Client: The target is a Sel1 repeat family protein from Alphaproteobacteria.
Target sequence: MKQNTPDYMDLAVRDSVPREQVYSMCREEAERGNLLAQFNLASMYSKGFGVIRNHQTAFKWYRLSAKQGHTAAQLALGIKYFHGEGTKKDLVLSYTWLRIAENNGQAGASKIQGTVSRMMTQSQINKARDLAEAADENGYLDV
Starting nanobody sequence: QVQLQESGGGLVQPGGSLRLSCAASGTGYLSFHMGWYRQAPGKERELVASIRGLGRIKYAESVEGRFTISRDNVKNTLYLQMNSLKPEDTAMYYCRDGGTESWGQGTQVTVSS

Structure prediction before any mutation:
Amino acid sequence: MKQNTPDYMDLAVRDSVPREQVYSMCREEAERGNLLAQFNLASMYSKGFGVIRNHQTAFKWYRLSAKQGHTAAQLALGIKYFHGEGTKKDLVLSYTWLRIAENNGQAGASKIQGTVSRMMTQSQINKARDLAEAADENGYLDV
Amino acid sequence: QVQLQESGGGLVQPGGSLRLSCAASGTGYLSFHMGWYRQAPGKERELVASIRGLGRIKYAESVEGRFTISRDNVKNTLYLQMNSLKPEDTAMYYCRDGGTESWGQGTQVTVSS
């Protein structure tokens, strides 16, 4: 969904804006709470685009965006928890965020849930489902 | 923190229509987990409508078919179009951002019989 958020990749590629300037523009909007910018900033840290790569910082920005309901960020959190990238590996939180992403319409979340669930006990799966259901009812702040 | 401000409430006759608005102000943006709640005198606050993610919309049974939730991300505004209003729709209506757990101050809707 487009609003006052530019396509940061297009600025760098099509409009020839220097990567560091794209990063600075995105960071300013992300700090203002723009969840689309937070997602893009996390991706920049994950890839080292215009800024030195930092998986822990990427995870933190993905989490802020996901907690505001950004579905691709919710998918990214699920994957990060599955691999322990920028965070400690946690299969329960991985499945939780993947289910939240799926419930919010994010493509690909269901397939990755299947992969993660093969490594979980039924008790862990039940816990993750309960967490996702609570988040759908109450908000994402405590997940 | 998102600051939310509702508007558009008022007094209307049964069968009438109102459009409620909820604007994010200050430095905040609306999250992708927004909802309208209402509270009638002496009753618990209840969900009226929500919009989540990539268009996941839910309505309370009592308003389905009569109310429409929508959002304008350019204006950073959430809407509730309320048609065919009934006296039982009388309540204080609140905007909630579930992503930040923020509430607006509320706007009164009164449907006089």
The complexes are modeled, and the binding outcomes are predictions drawn from them, not measurements. The first candidate is G99D, in CDR3, numbering straight along the chain. Does the G99D variant lose affinity for the target?

Consultant: The starting design, which is the current lead, has no reliably modeled placement, so G99's contacts are unknown. Yes, affinity is predicted to be lost, and the lead stays. D99 has no dependable contacts either. Perhaps any side chain here costs the loop the freedom glycine gives it.

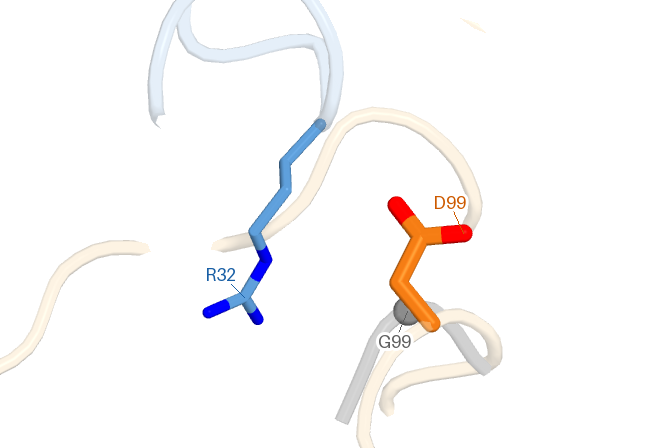
Close-up of G99D, with the old side chain gray, the new one orange and the target's R32 blue. The close-ups each come from a single predicted structure, whose polar contacts are dashed; the discussion ignores those that don't recur across predictions.

Client: Next is F32I, in CDR1. What's F32I likely to do to binding?

Consultant: F32's contacts are equally uncertain. The swap is predicted to diminish binding, so the lead is unchanged. I32 gets no trustworthy pose. Isoleucine is greasy but has no aromatic ring, which may be what is missed.

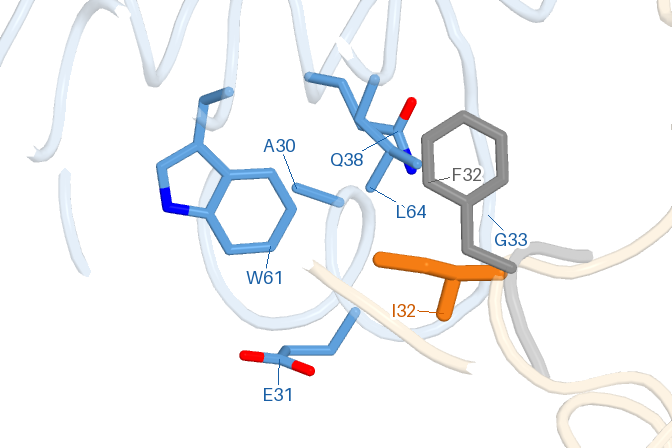
Close-up of F32I, with the target's A30, E31, G33, Q38, W61 and L64 drawn.

Client: In CDR2, take L54F. Does that variant bind the target less or more avidly than the current lead?

Consultant: L54 has no contacts we can trust yet. Less avidly, by prediction, and the lead holds. F54's placement is no clearer. The larger ring may simply be too bulky.

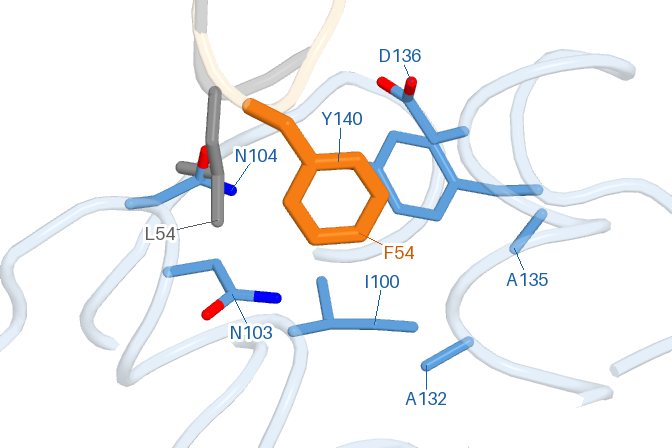
Close-up of L54F, with the target's I100, N103, N104, A132, A135, D136 and Y140 drawn.

Client: Back in CDR1, there is L30G. Would it be considered an affinity-maturing change?

Consultant: What L30 touches is also unresolved. No, the swap is predicted to erode affinity, so it is not carried forward. G30 has no firm contacts to explain this. Losing the whole side chain may leave the loop too loose.

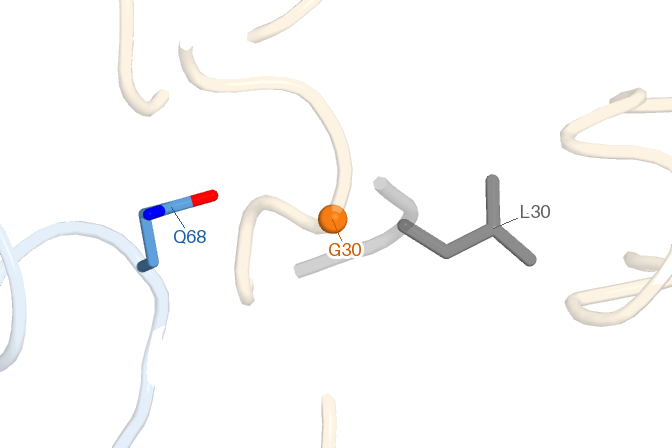
Close-up of L30G, with the target's Q68 drawn.

Client: This candidate carries two swaps, S31T in CDR1 and G53S in CDR2. Is their combined effect on affinity positive, negative or null?

Consultant: Neither S31 nor G53 has a settled set of contacts. The predicted effect is negative, and the lead remains. The new pair is no better placed. Each swap adds a little bulk, but the two came together, so neither can be singled out.

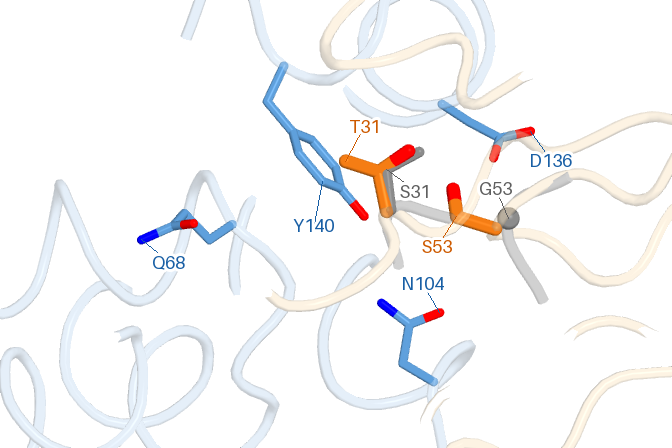
Close-up of S31T and G53S, with the target's Q68, N104, D136 and Y140 drawn.

Client: Another pair: S31E in CDR1 with G98P in CDR3. Does it reduce the binder's affinity for the target?

Consultant: The old contacts of S31 and G98 are unknown here too. Yes, affinity is predicted to decrease, and the lead stands. The model finds no convincing pose for E31 or P98. One swap brings a negative charge and the other a rigid ring; either or both could be to blame.

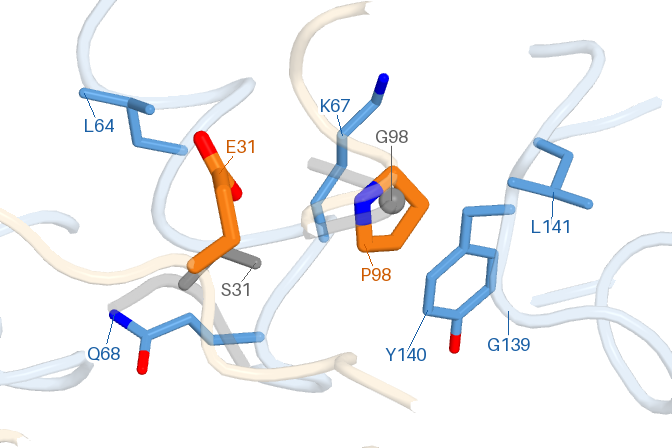
Close-up of S31E and G98P, with the target's L64, K67, Q68, G139, Y140 and L141 drawn.

Client: Y29F, in CDR1, removes only a hydroxyl. Does the variant lose affinity for the target?

Consultant: Y29's contacts can't yet be read with confidence. Yes, a loss is predicted, and the lead keeps its tyrosine. F29 has no reliable contacts either. Since the ring survives, the missing hydroxyl, which can hydrogen-bond, is the likely reason.

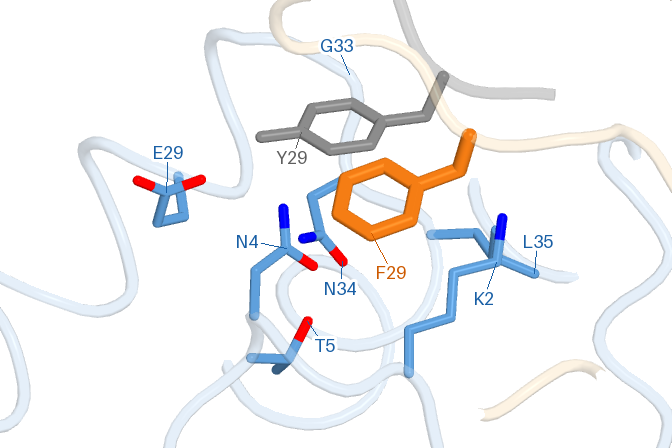
Close-up of Y29F, with the target's K2, N4, T5, E29, G33, N34 and L35 drawn.

Client: One position earlier in CDR1 is G28Y. What's it likely to do to binding?

Consultant: G28 has no known contacts in this lead. The swap likely diminishes binding, according to the prediction, so it is dropped. Y28 isn't confidently placed, so contacts don't explain the result. A large ring where there was no side chain may crowd the loop.

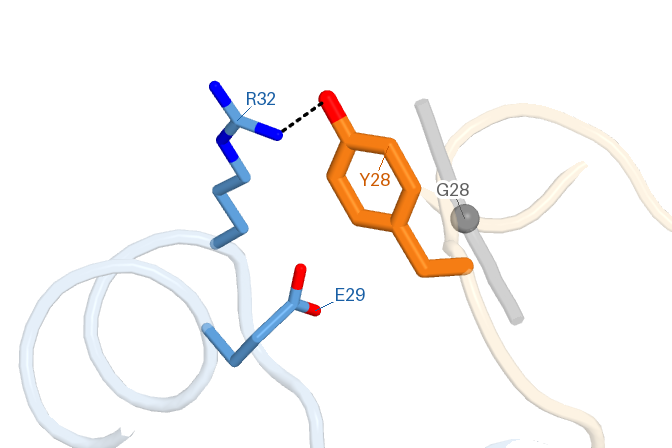
Close-up of G28Y, with the target's E29 and R32 drawn.

Client: In CDR3, E101I trades an acid for a greasy residue. Is this variant predicted to bind less or more avidly than the current lead?

Consultant: E101's contacts are unresolved, like the rest of this lead's. More avidly, by prediction, so E101I becomes the current lead. The model now settles on a pose, with I101 packed against the target's L141. Two greasy side chains meeting there is a plausible reason for the gain.

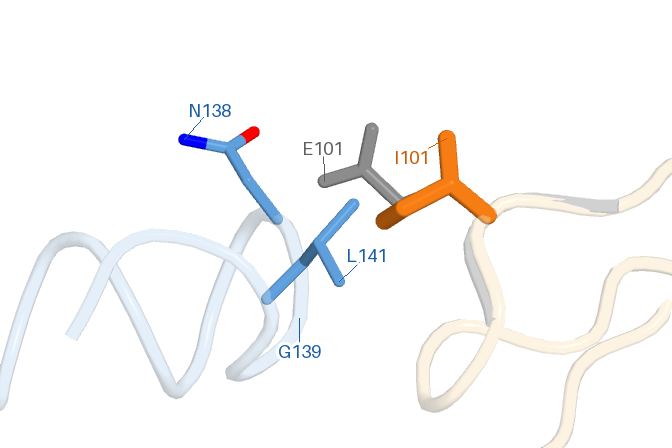
Close-up of E101I, with the target's N138, G139 and L141 drawn.

Client: On that lead, F32Y in CDR1 is paired with L54G in CDR2. Would this be considered an affinity-maturing change?

Consultant: F32 packs on the target's L35, L36 and G69, and shares a backbone-to-backbone hydrogen bond with Q68. L54 has a similar backbone bond with N104. Yes, the pair is predicted to mature affinity by a large margin, and it becomes the current lead. Y32 keeps the Q68 bond and its packing on L35 and G69 but leaves L36, while G54 only grazes N104. Nearby, the binder's R56 gains hydrogen bonds to N104 and to the backbone of N103. A smaller residue at 54 may give R56 room, but the pair can't be split into separate credits.

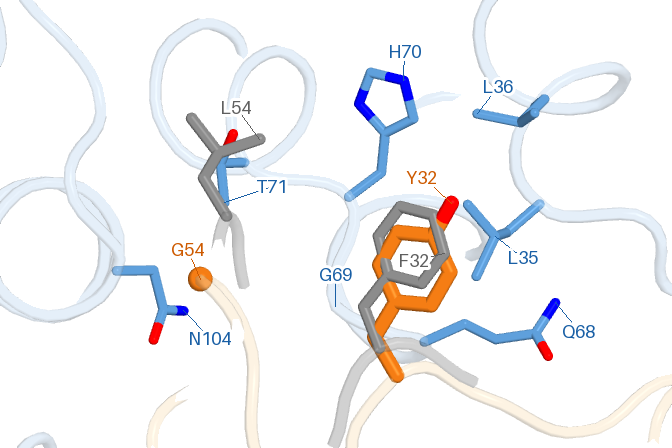
Close-up of F32Y and L54G, with the target's L35, L36, Q68, G69, H70, T71 and N104 drawn.

Client: Position 101 comes up again, with I101K. Is the effect on affinity positive, negative or null?

Consultant: I101 packs on the target's L141. The predicted effect is positive, a plain gain, and I101K becomes the current lead. K101 still packs on L141 and adds a salt bridge with the target's D142. That opposite-charge pairing is the likely reason. The binder's H33 also gains packing on N138 and a hydrogen bond to the backbone of G139.

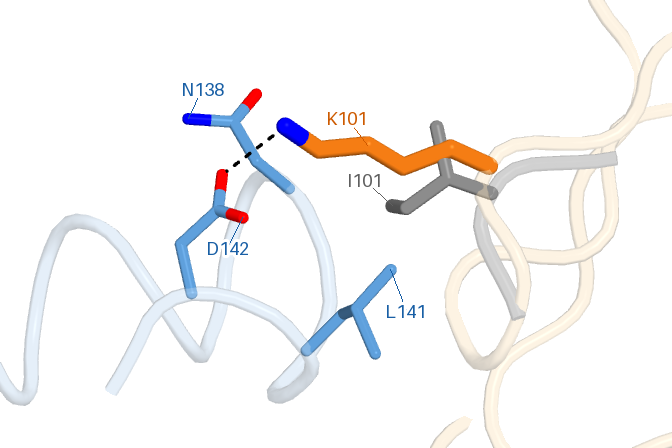
Close-up of I101K, with the target's N138, L141 and D142 drawn.

Client: With that lead, consider S31N in CDR1. Does it reduce the binder's affinity for the target?

Consultant: S31 packs on the target's Q68. Yes, affinity is predicted to fall sharply, and the lead keeps its serine. N31 has no dependable pose. Asparagine is polar too, so its extra size is the likelier problem.

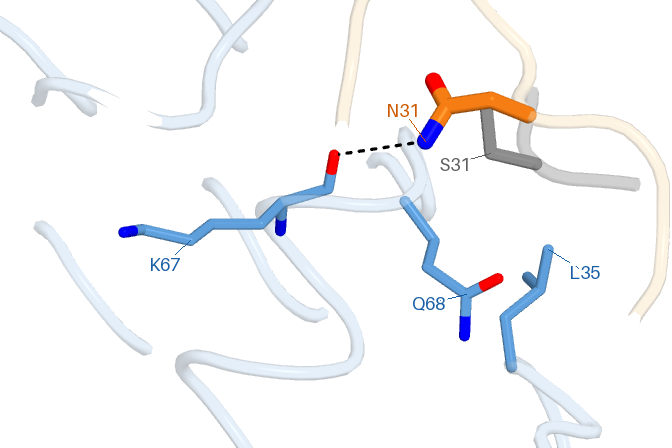
Close-up of S31N, with the target's L35, K67 and Q68 drawn.

Client: G98N, in CDR3, gives a glycine a polar side chain. Does the variant lose affinity for the target?

Consultant: G98 skims past the target's N138, G139, Y140 and L141. Yes, a large loss is predicted, and the lead is unchanged. The model no longer places the binder reliably. With the target this close, a bulkier residue probably doesn't fit.

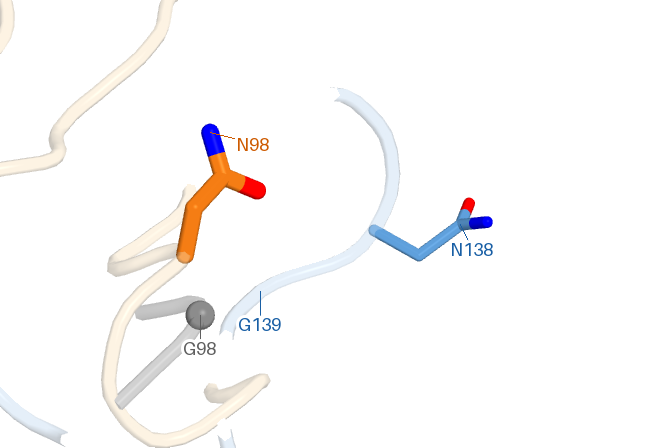
Close-up of G98N, with the target's N138 and G139 drawn.

Client: L30A, in CDR1, trims a side chain to a stub. What's it likely to do to binding?

Consultant: L30 makes a hydrogen bond through its own backbone to the target's Q3; no side-chain contact stands out. The swap is predicted to diminish binding greatly, so the lead stays. A30 has no steady contact, and H33 loses both its packing on N138 and its bond to G139's backbone. The contacts don't show why a shorter side chain matters so much, though leucine's bulk may help hold the loop in shape.

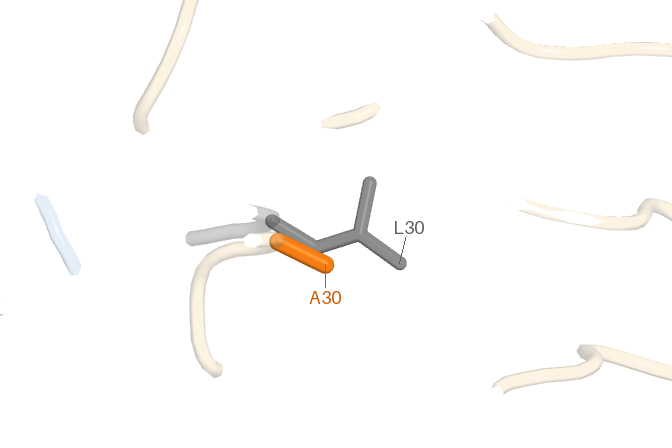
Close-up of L30A, with no target residue close enough to be drawn.

Client: In CDR3, G99P puts a proline where there was a glycine. Does it bind the target less or more avidly than the current lead?

Consultant: G99 makes only slight contact with the target's K67 and L141. Far less avidly, by prediction, and the lead holds. The pose shifts, leaving P99 lightly against K67, G139 and Y140. Elsewhere, Y29 loses its hydrogen bond to the target's E29 and its packing on N34, and S31 loses Q68. Proline's stiffness may force the loop into a different shape.

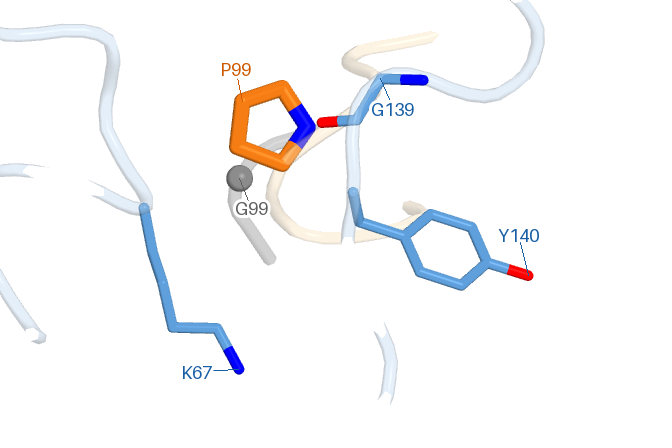
Close-up of G99P, with the target's K67, G139 and Y140 drawn.

Client: Now Y32I, in CDR1. Would that be considered an affinity-maturing change?

Consultant: Y32 packs on the target's L35 and G69 and shares the backbone-to-backbone bond with Q68. No, it is predicted to erode affinity severely, so Y32 stays in the lead. I32 has no credible pose. Losing the aromatic ring is the likely cause, as it may have been with F32I.

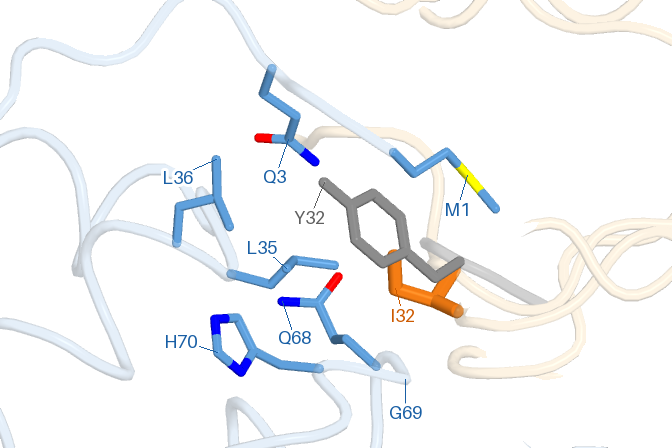
Close-up of Y32I, with the target's M1, Q3, L35, L36, Q68, G69 and H70 drawn.

Client: R56E, in CDR2, reverses a charge. Is its effect on affinity positive, negative or null?

Consultant: R56 forms a salt bridge with the target's D136, packs on N103, and hydrogen-bonds to N104 and to N103's backbone. The predicted effect is strongly negative, and the lead keeps its arginine. E56 has no dependable contacts. An acid facing D136 would likely repel it.

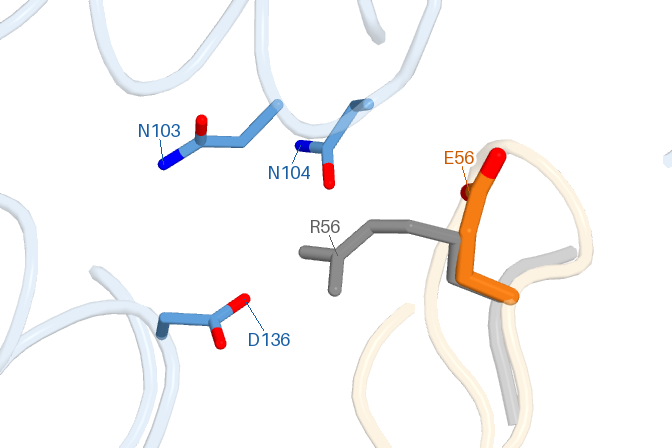
Close-up of R56E, with the target's N103, N104 and D136 drawn.

Client: And Y29R, in CDR1? Does it reduce the binder's affinity for the target?

Consultant: Y29 hydrogen-bonds to the target's E29 and packs on R32, G33 and N34. Yes, affinity is predicted to drop a great deal, and the lead is unchanged. R29 has no reliable pose. Arginine could in principle pair with E29, but it lacks the ring and brings a positive charge close to R32.

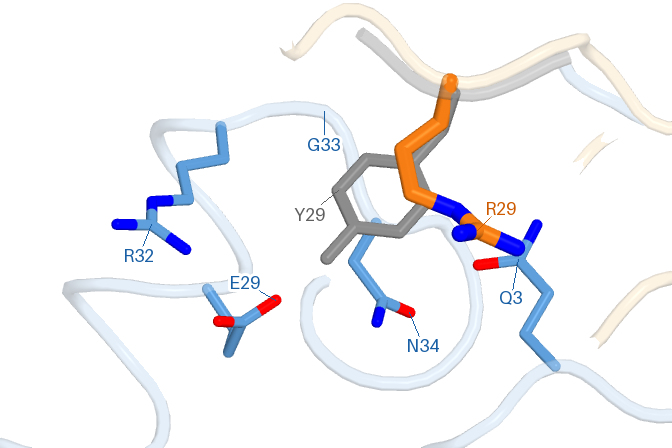
Close-up of Y29R, with the target's Q3, E29, R32, G33 and N34 drawn.

Client: Which design is best overall?

Consultant: The I101K candidate, predicted to bind far better than the starting design. It differs from the start by F32Y, L54G and E101K.
Best design sequence: QVQLQESGGGLVQPGGSLRLSCAASGTGYLSYHMGWYRQAPGKERELVASIRGGGRIKYAESVEGRFTISRDNVKNTLYLQMNSLKPEDTAMYYCRDGGTKSWGQGTQVTVSS

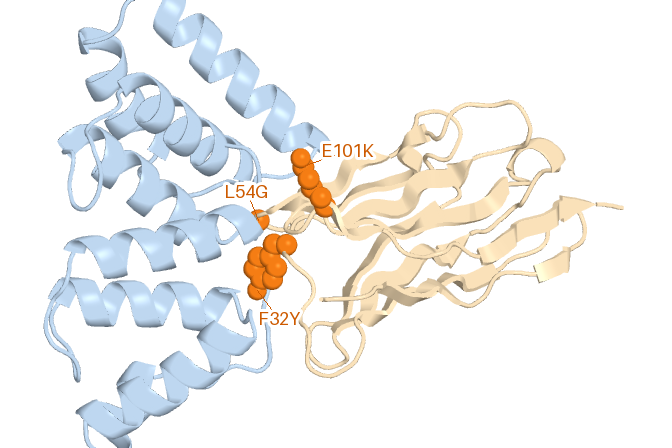
The whole complex, target pale blue and binder pale orange, with the side chains that differ from the start as orange spheres.

Client: What does this target want from a binder?

Consultant: The predictions favor a CDR1 with an aromatic residue at 32, against the target's L35 and G69, and a tyrosine at 29, where both ring and hydroxyl seem to count. They favor keeping serine at 31: asparagine alone fares far worse, and threonine and glutamate also fare worse, though each came with another swap. Leucine at 30 is favored over glycine or alanine, for reasons the contacts leave open.

In CDR2, they favor positive charge facing the target's D136. R56 and R52 both form salt bridges with it, though only R56 was varied. Glycine at 54 sits in the best design, but it arrived with F32Y, so its own worth is unproven; phenylalanine there did worse in the starting design.

In CDR3, position 101 wants a side chain that packs on the target's L141, ideally one with a positive charge to reach D142. Glycine is favored at 98 and 99, where asparagine at 98 and either aspartate or proline at 99 are predicted to hurt. H33 and R96 also hydrogen-bond to the target's backbone, H33 at D136 and G139 and R96 at N138, but neither was varied.

What to avoid, then, is an acid at 56 or 101, added bulk at 31, 98 or 99, and the loss of the ring at 29 or 32.